# A nanobody against a bacterial antibiotic biosynthesis monooxygenase

The target is an antibiotic biosynthesis monooxygenase from bacteria.

Target sequence: MSNALTWIVLMSVRDGELDNARTLMREMVESTQAEPGTLAYEWFLTEDSSTCHLYERYADSDAAMVHIGTFGQKYAERFMGCFEPTNVHVYGEPSAEARTALDEFDATYFGTFGGFFR

Starting nanobody, numbered sequentially along the chain: QVQLVESGGGLVQAGDSLRLSCAASGRTDTVAIMAWFRQAPGKEREFVAAISLYFGLTYYADSVRGRFTISKDNAKNTVNLRMNSLKSEDTAIYYCAAARRFMFSGGLTEEQVDYWGQGTQVTVSS

In silico complex, binder last:
Amino acid sequence: MSNALTWIVLMSVRDGELDNARTLMREMVESTQAEPGTLAYEWFLTEDSSTCHLYERYADSDAAMVHIGTFGQKYAERFMGCFEPTNVHVYGEPSAEARTALDEFDATYFGTFGGFFR
Amino acid sequence: QVQLVESGGGLVQAGDSLRLSCAASGRTDTVAIMAWFRQAPGKEREFVAAISLYFGLTYYADSVRGRFTISKDNAKNTVNLRMNSLKSEDTAIYYCAAARRFMFSGGLTEEQVDYWGQGTQVTVSS
């Protein structure tokens, strides 16, 4: 697990965009289920539906780049139309390529300090 | 270090089009976003347009939306601003800007900018 890469995207749902956001989320979940290196991909919404958190875990940076590539090709414009990201926190040791993409979200990077994942 | 060099400025008449280019050199792999700002005489420098370099997402100030188009050429490390339907109010020094990181939130602020170009003058006469 020393190569695993995890991040959480904190974001708001844009006014009037909840139905579009739900449709997009379902499409992205379905697409992501086909990625063999994606270990977790979970979307969480506050009760008033104004704030959304997305938790993602990848076997390594190469696996993360598969997902990031699909996001850029198919979903990025719609995503920014539905959501406004406010923070991204990245856990692990991302490759230089992964950092290039994650820096567009002003990501904060946390290196491994200890612990385990089963 | 990243260096930014603007080109394409000049004198045009209202209603004309003009294309600005910004060439980036140095450690350009560390740049997440490139942008254009402008400063009219006696005014504060204001955001014009930006493009994210990995995902290609674009952002525009309301005053230029629909008239200006920002684009990138990754092979040449350049960003272009095509300015259509120019007005006298568009007269300004146009600055290329770059930031190593940013949040997708409707544009780029001066405080987020890591690197500035020298600027190129655009003058729109009636």

All structures and binding outcomes here come from prediction, not measurement.

## Round 1: L53M

The binder's Leu53, in CDR2, hydrogen-bonds through its backbone to target Glu104. In the L53M variant, predicted recognition of the target equals that of the starting design, which remains the reference. Methionine keeps the bond, as expected for a main-chain contact.

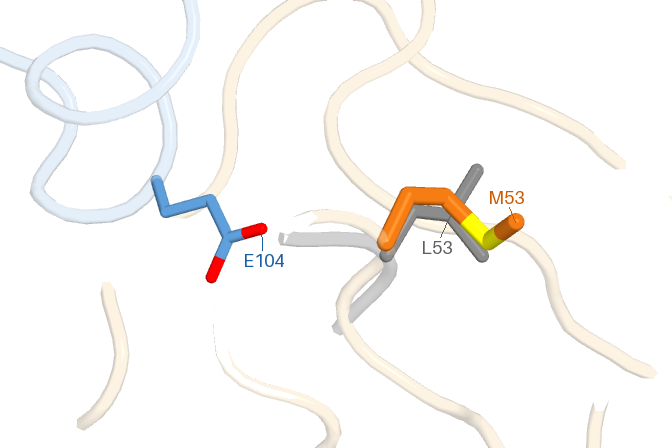
L53M beside target Glu104, with the old side chain gray, the new one orange and target residues blue. The close-ups each come from a single predicted structure, whose polar contacts are dashed; some don't hold up in repeat predictions, and the text doesn't count them.

## Round 2: G106R

The binder's Gly106, in CDR3, has no persistent contact with the target. With G106R, predicted affinity improves, and the variant becomes the reference.

Arginine forms a salt bridge with target Glu84 and a hydrogen bond to the backbone of target Pro85. Nearby, binder Phe104 gains a main-chain bond to target Glu104, although some CDR1 and CDR2 packing is lost. Both charge pairing and a better-seated CDR3 may contribute.

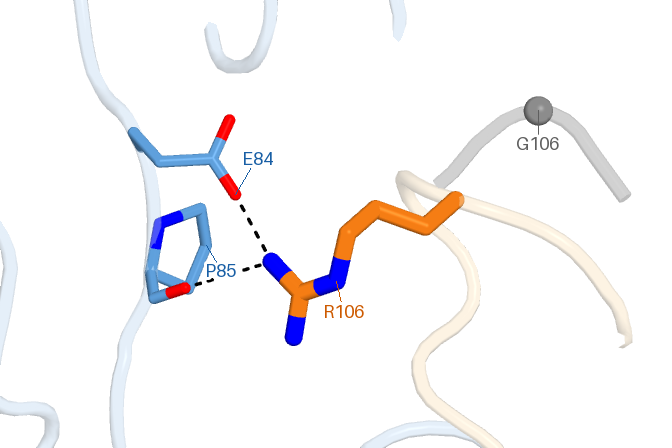
G106R with target Glu84 and Pro85, the old binder superposed on the new pose.

## Round 3: F102Y

The binder's Phe102, in CDR3, pairs backbone to backbone with target Asp103 and Asp106 and packs against target Glu104. The modelled interaction of the F102Y variant loses strength against the reference. Tyrosine retains all these contacts, so they leave the cost of its added hydroxyl unexplained.

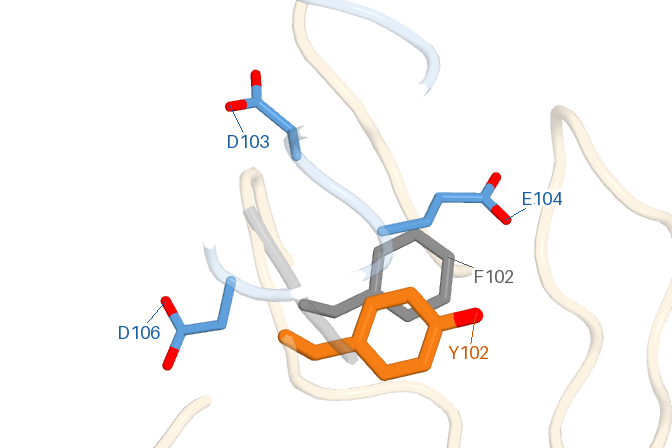
F102Y with target Asp103, Glu104 and Asp106.

## Round 4: Y54I

The binder's Tyr54, in CDR2, lies against target Met65, Glu97, Thr100 and Ala101. It hydrogen-bonds to Glu97 and, through its backbone, to target Glu104. Introducing Y54I brings a steep decline in predicted binding, and the reference stands.

Isoleucine keeps the backbone bond but packs only on target Ala101 and Glu104. Binder Phe55 and Phe104 lose their backbone bonds to that glutamate. Gains elsewhere apparently cannot offset these losses in this background.

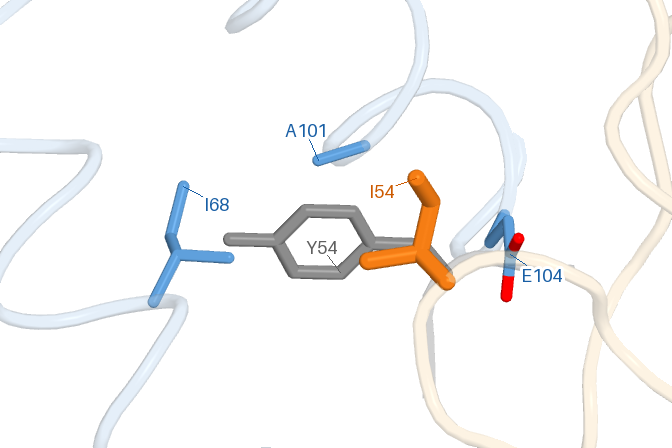
Y54I with target Ile68, Ala101 and Glu104, the old binder superposed on the new pose.

## Round 5: M103L

The binder's Met103, in CDR3, rests on target Pro85, Phe105 and Asp106. When M103L is introduced, the computed complex is about as tight as before, and the substitution is not retained.

Leucine trades target Phe105 for Thr86. Binder Arg106 loses both its polar contacts, while CDR2 gains packing. Either these changes balance, or the salt bridge matters less than it first appeared.

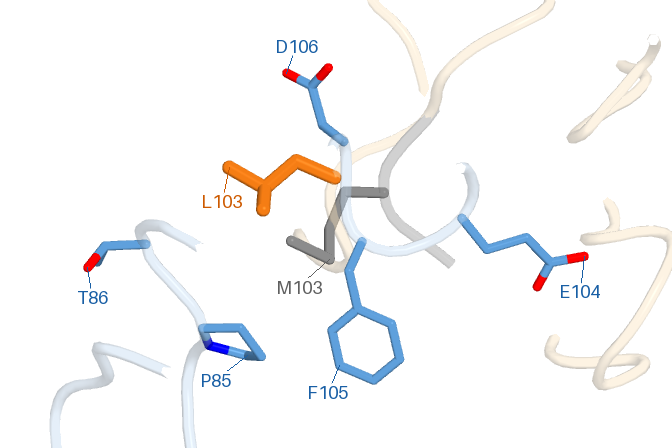
M103L with target Pro85, Thr86, Glu104, Phe105 and Asp106.

## Round 6: S105N

The binder's Ser105, in CDR3, touches target Met80. There is reason to expect that S105N weakens binding, so serine stays. Asparagine lies against target Pro85 instead, and its larger amide may fit less comfortably here.

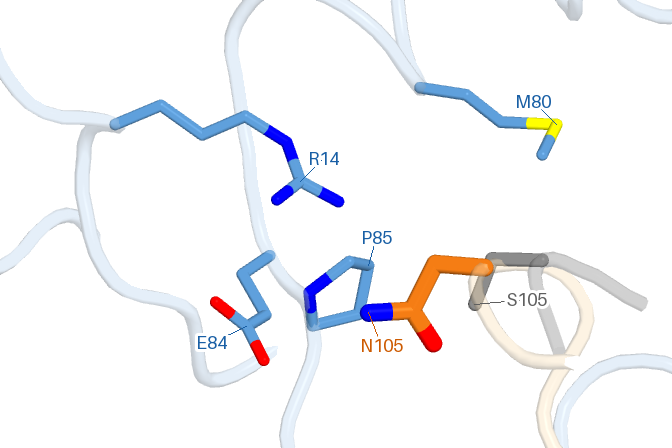
S105N with target Arg14, Met80, Glu84 and Pro85.

## Round 7: S52P

The binder's Ser52, in CDR2, hydrogen-bonds to target Glu104. In the S52P variant, predicted recognition is far poorer than in the reference. Proline only grazes the glutamate. It has no donor to offer the carboxylate and restricts the backbone, either of which could explain the loss.

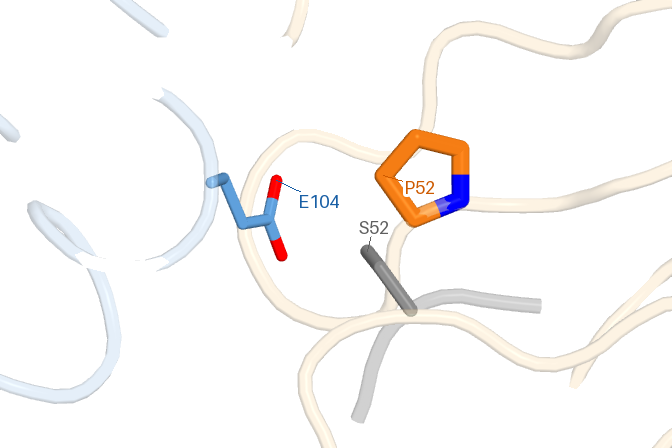
S52P beside target Glu104.

## Round 8: F104I

The binder's Phe104, in CDR3, contacts target Phe71, Met80 and Phe105 and shares a main-chain bond with target Glu104. With F104I, computed affinity improves, and G106R/F104I becomes the reference.

Isoleucine gives up target Phe71 but keeps the rest. Binder Met103 now reaches target Thr86, and binder Ser105 leaves target Met80 to take over from Arg106 in bonding to the backbone of target Pro85. A smaller hydrophobic side chain probably lets the loop settle better against the target's strand.

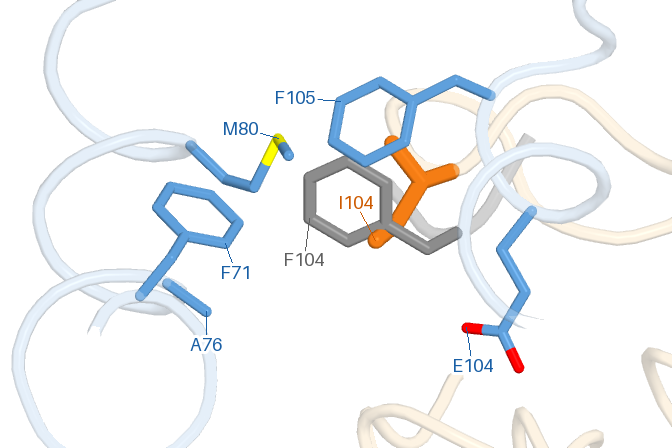
F104I with target Phe71, Ala76, Met80, Glu104 and Phe105.

## Round 9: L53R

The binder's Leu53 still meets target Glu104 through its backbone. The modelled interaction of the L53R variant loses much strength against the reference.

Arginine keeps that bond but forms no salt bridge. Binder Tyr54 loses target Thr100, and binder Phe102 loses its main-chain bond to target Asp103. Since methionine was tolerated, a charged side chain here may disturb the neighboring loops.

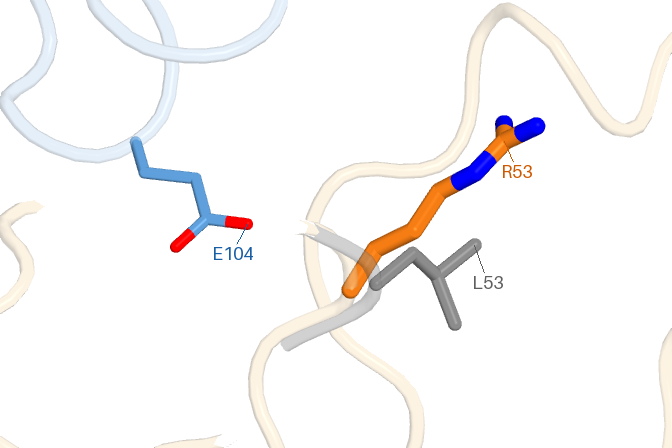
L53R beside target Glu104.

## Round 10: R101Y

The binder's Arg101, in CDR3, packs against target Asp103 and Asp106, forms a salt bridge with the latter, and hydrogen-bonds to the backbones of target Asp106 and Ala107. Introducing R101Y causes a large decline in predicted binding, so arginine stays.

Tyrosine merely brushes the aspartates, and binder Phe102 loses its bond to target Asp103. A neutral ring evidently cannot replace a positive group with several donors at this acidic patch.

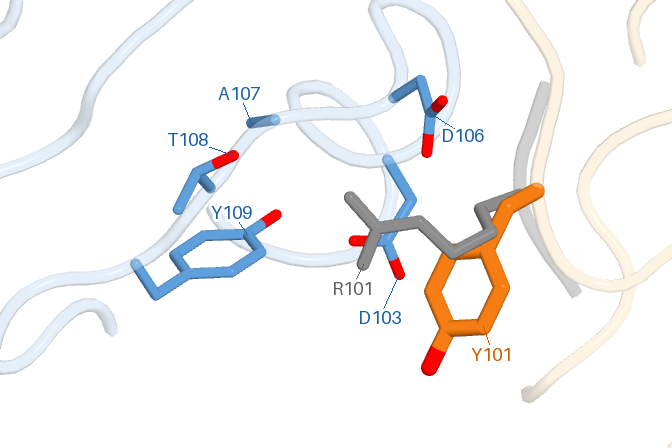
R101Y with target Asp103, Asp106, Ala107, Thr108 and Tyr109.

## Round 11: Y54P

In the current reference, binder Tyr54 touches target Met65, Ile68, Thr100, Ala101 and Glu104, and its backbone bonds to the glutamate. When Y54P is introduced, the predicted complex is far weaker, and the reference is unchanged.

No reliable binding pose emerges, so new contacts cannot be assigned. Proline lacks an amide hydrogen and could both remove the backbone bond and distort CDR2.

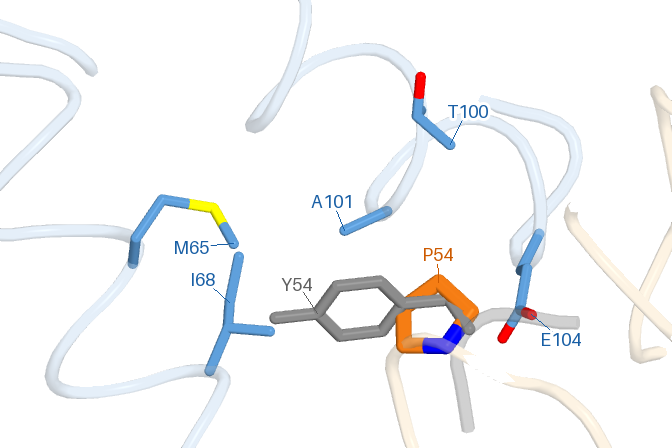
Y54P with target Met65, Ile68, Thr100, Ala101 and Glu104.

## Round 12: L53M

Binder Leu53, with its backbone bond to target Glu104, is again replaced by methionine, now in the G106R/F104I background. Binding is expected to be neither stronger nor weaker, and leucine stays. The bond persists, suggesting that either nonpolar side chain supports the loop.

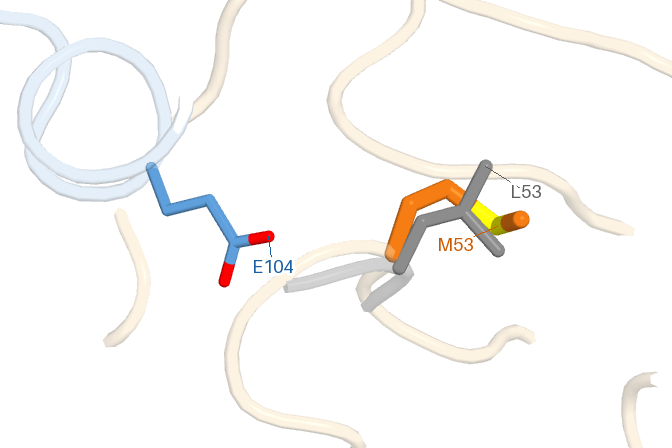
L53M in the G106R/F104I background, beside target Glu104.

## Round 13: Y54I

Binder Tyr54 spans target Met65, Ile68, Thr100, Ala101 and Glu104, without the Glu97 hydrogen bond it had in round 4. In the Y54I variant, predicted recognition improves, and G106R/F104I/Y54I becomes the reference.

Isoleucine packs on target Thr100, Ala101 and Glu104 and keeps the backbone bond, although binder Phe55 loses its own. The backbone of binder Asp29 bonds to target Thr100, and binder Leu57 gains target Ala76 and Glu77.

Only F104I separates this background from that of round 4, yet the outcome reverses. Perhaps tyrosine has less to lose without Glu97, or the two isoleucines allow a closer joint fit.

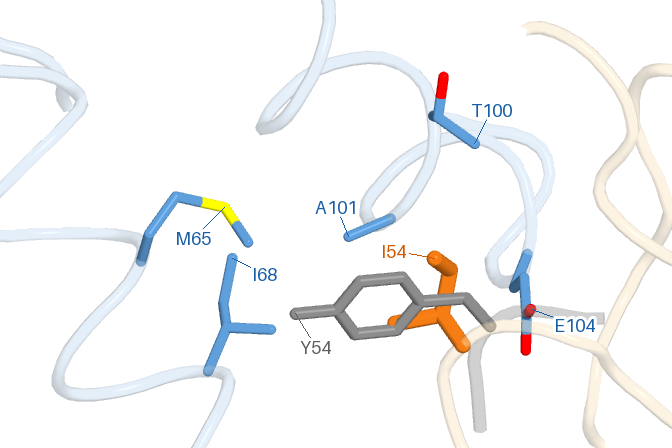
Y54I with target Met65, Ile68, Thr100, Ala101 and Glu104.

## Round 14: R100I

The binder's Arg100, in CDR3, makes only glancing contact with target Asp103. With R100I, predicted affinity worsens, so the reference stands.

Isoleucine just skims target Thr100, and the binder shifts position. Its Ser105 gains hydrogen bonds to target Asp106, but its Asp29, Leu53 and Ile54 lose their backbone bonds to the target. Arginine may therefore help indirectly, through loop shape or attraction to the acidic surface.

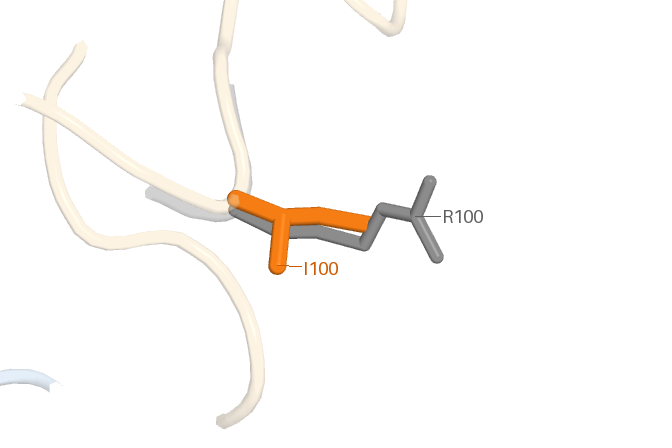
R100I, with the old binder superposed on the new pose and no target residue near enough to draw.

## Round 15: L53K

Binder Leu53 continues to bond through its backbone to target Glu104. The computed interaction of the L53K variant is much weaker than that of the reference.

Lysine preserves the bond without forming a salt bridge, and binder Ile54 loses its packing on the glutamate. These modest changes hardly explain the drop, but together with L53R they suggest that this position needs a nonpolar side chain.

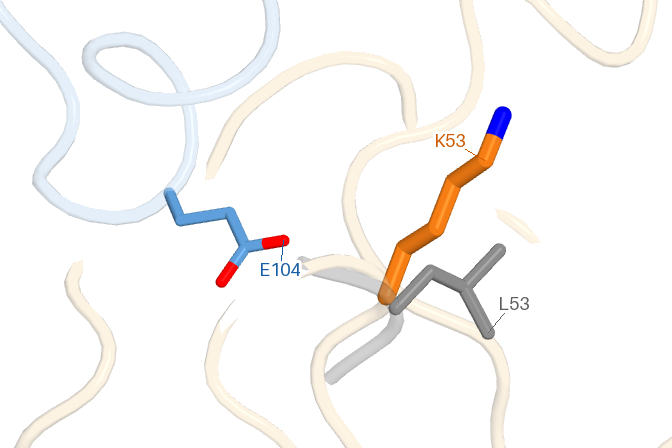
L53K beside target Glu104.

## Round 16: A32L

The binder's Ala32, in CDR1, lightly touches target Thr100 and Glu104. Introducing A32L produces a sharp decline in predicted binding, and alanine stays.

Leucine packs against target Asp103 and Glu104, but binder Asp29 loses its bond to target Thr100, and binder Arg101 its packing on target Asp103. The added bulk probably crowds an acidic site better served by polar partners.

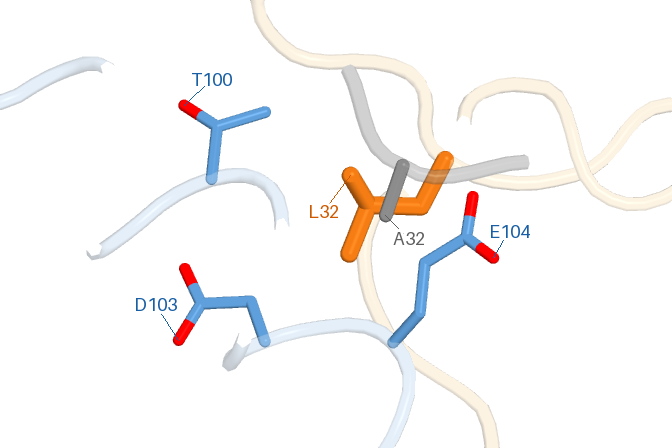
A32L with target Thr100, Asp103 and Glu104.

## The final design

The best design overall is Y54I/F104I/G106R. It has a confidently modelled interface and is predicted to bind far better than the starting nanobody.

Final sequence: QVQLVESGGGLVQAGDSLRLSCAASGRTDTVAIMAWFRQAPGKEREFVAAISLIFGLTYYADSVRGRFTISKDNAKNTVNLRMNSLKSEDTAIYYCAAARRFMISRGLTEEQVDYWGQGTQVTVSS

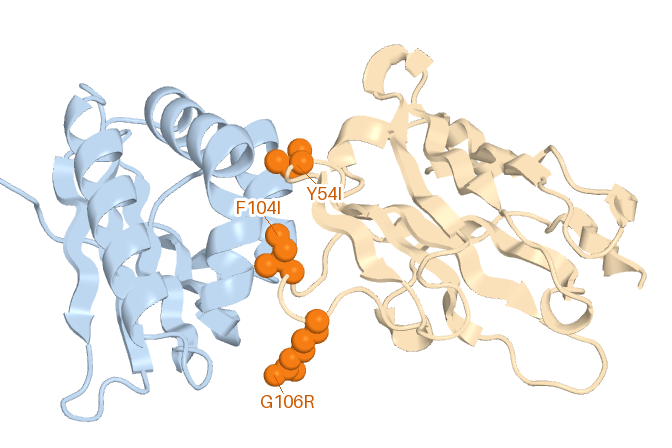
The final complex, with the target pale blue, the binder pale orange and the side chains that differ from the start as orange spheres.

## What the target wants from a binder

The predictions favor a binder organized around target Glu104. This helical residue hydrogen-bonds with binder Ser52 and the backbones of binder residues 53, 54 and 104. Beside it, target Asp103 and Asp106 favor arginine at binder position 101 and pair with the main chain of binder Phe102.

Hydrophobic side chains carry much of the remaining interface. Binder Phe55 covers target Ile68, Phe71 and Phe105, while binder Leu57 and Ile104 meet target Met80. Isoleucine is favored at binder position 54 only once position 104 is also isoleucine. Methionine and leucine serve about equally at binder positions 53 and 103.

Elsewhere in the binder, the models favor small residues at 32 and 105 and arginine at 100 and 106. Arg106 has no steady target contact in the final complex, so its role there is uncertain. They disfavor proline at 52 or 54, positive charge at 53, tyrosine at 101 or 102, and added bulk at 32.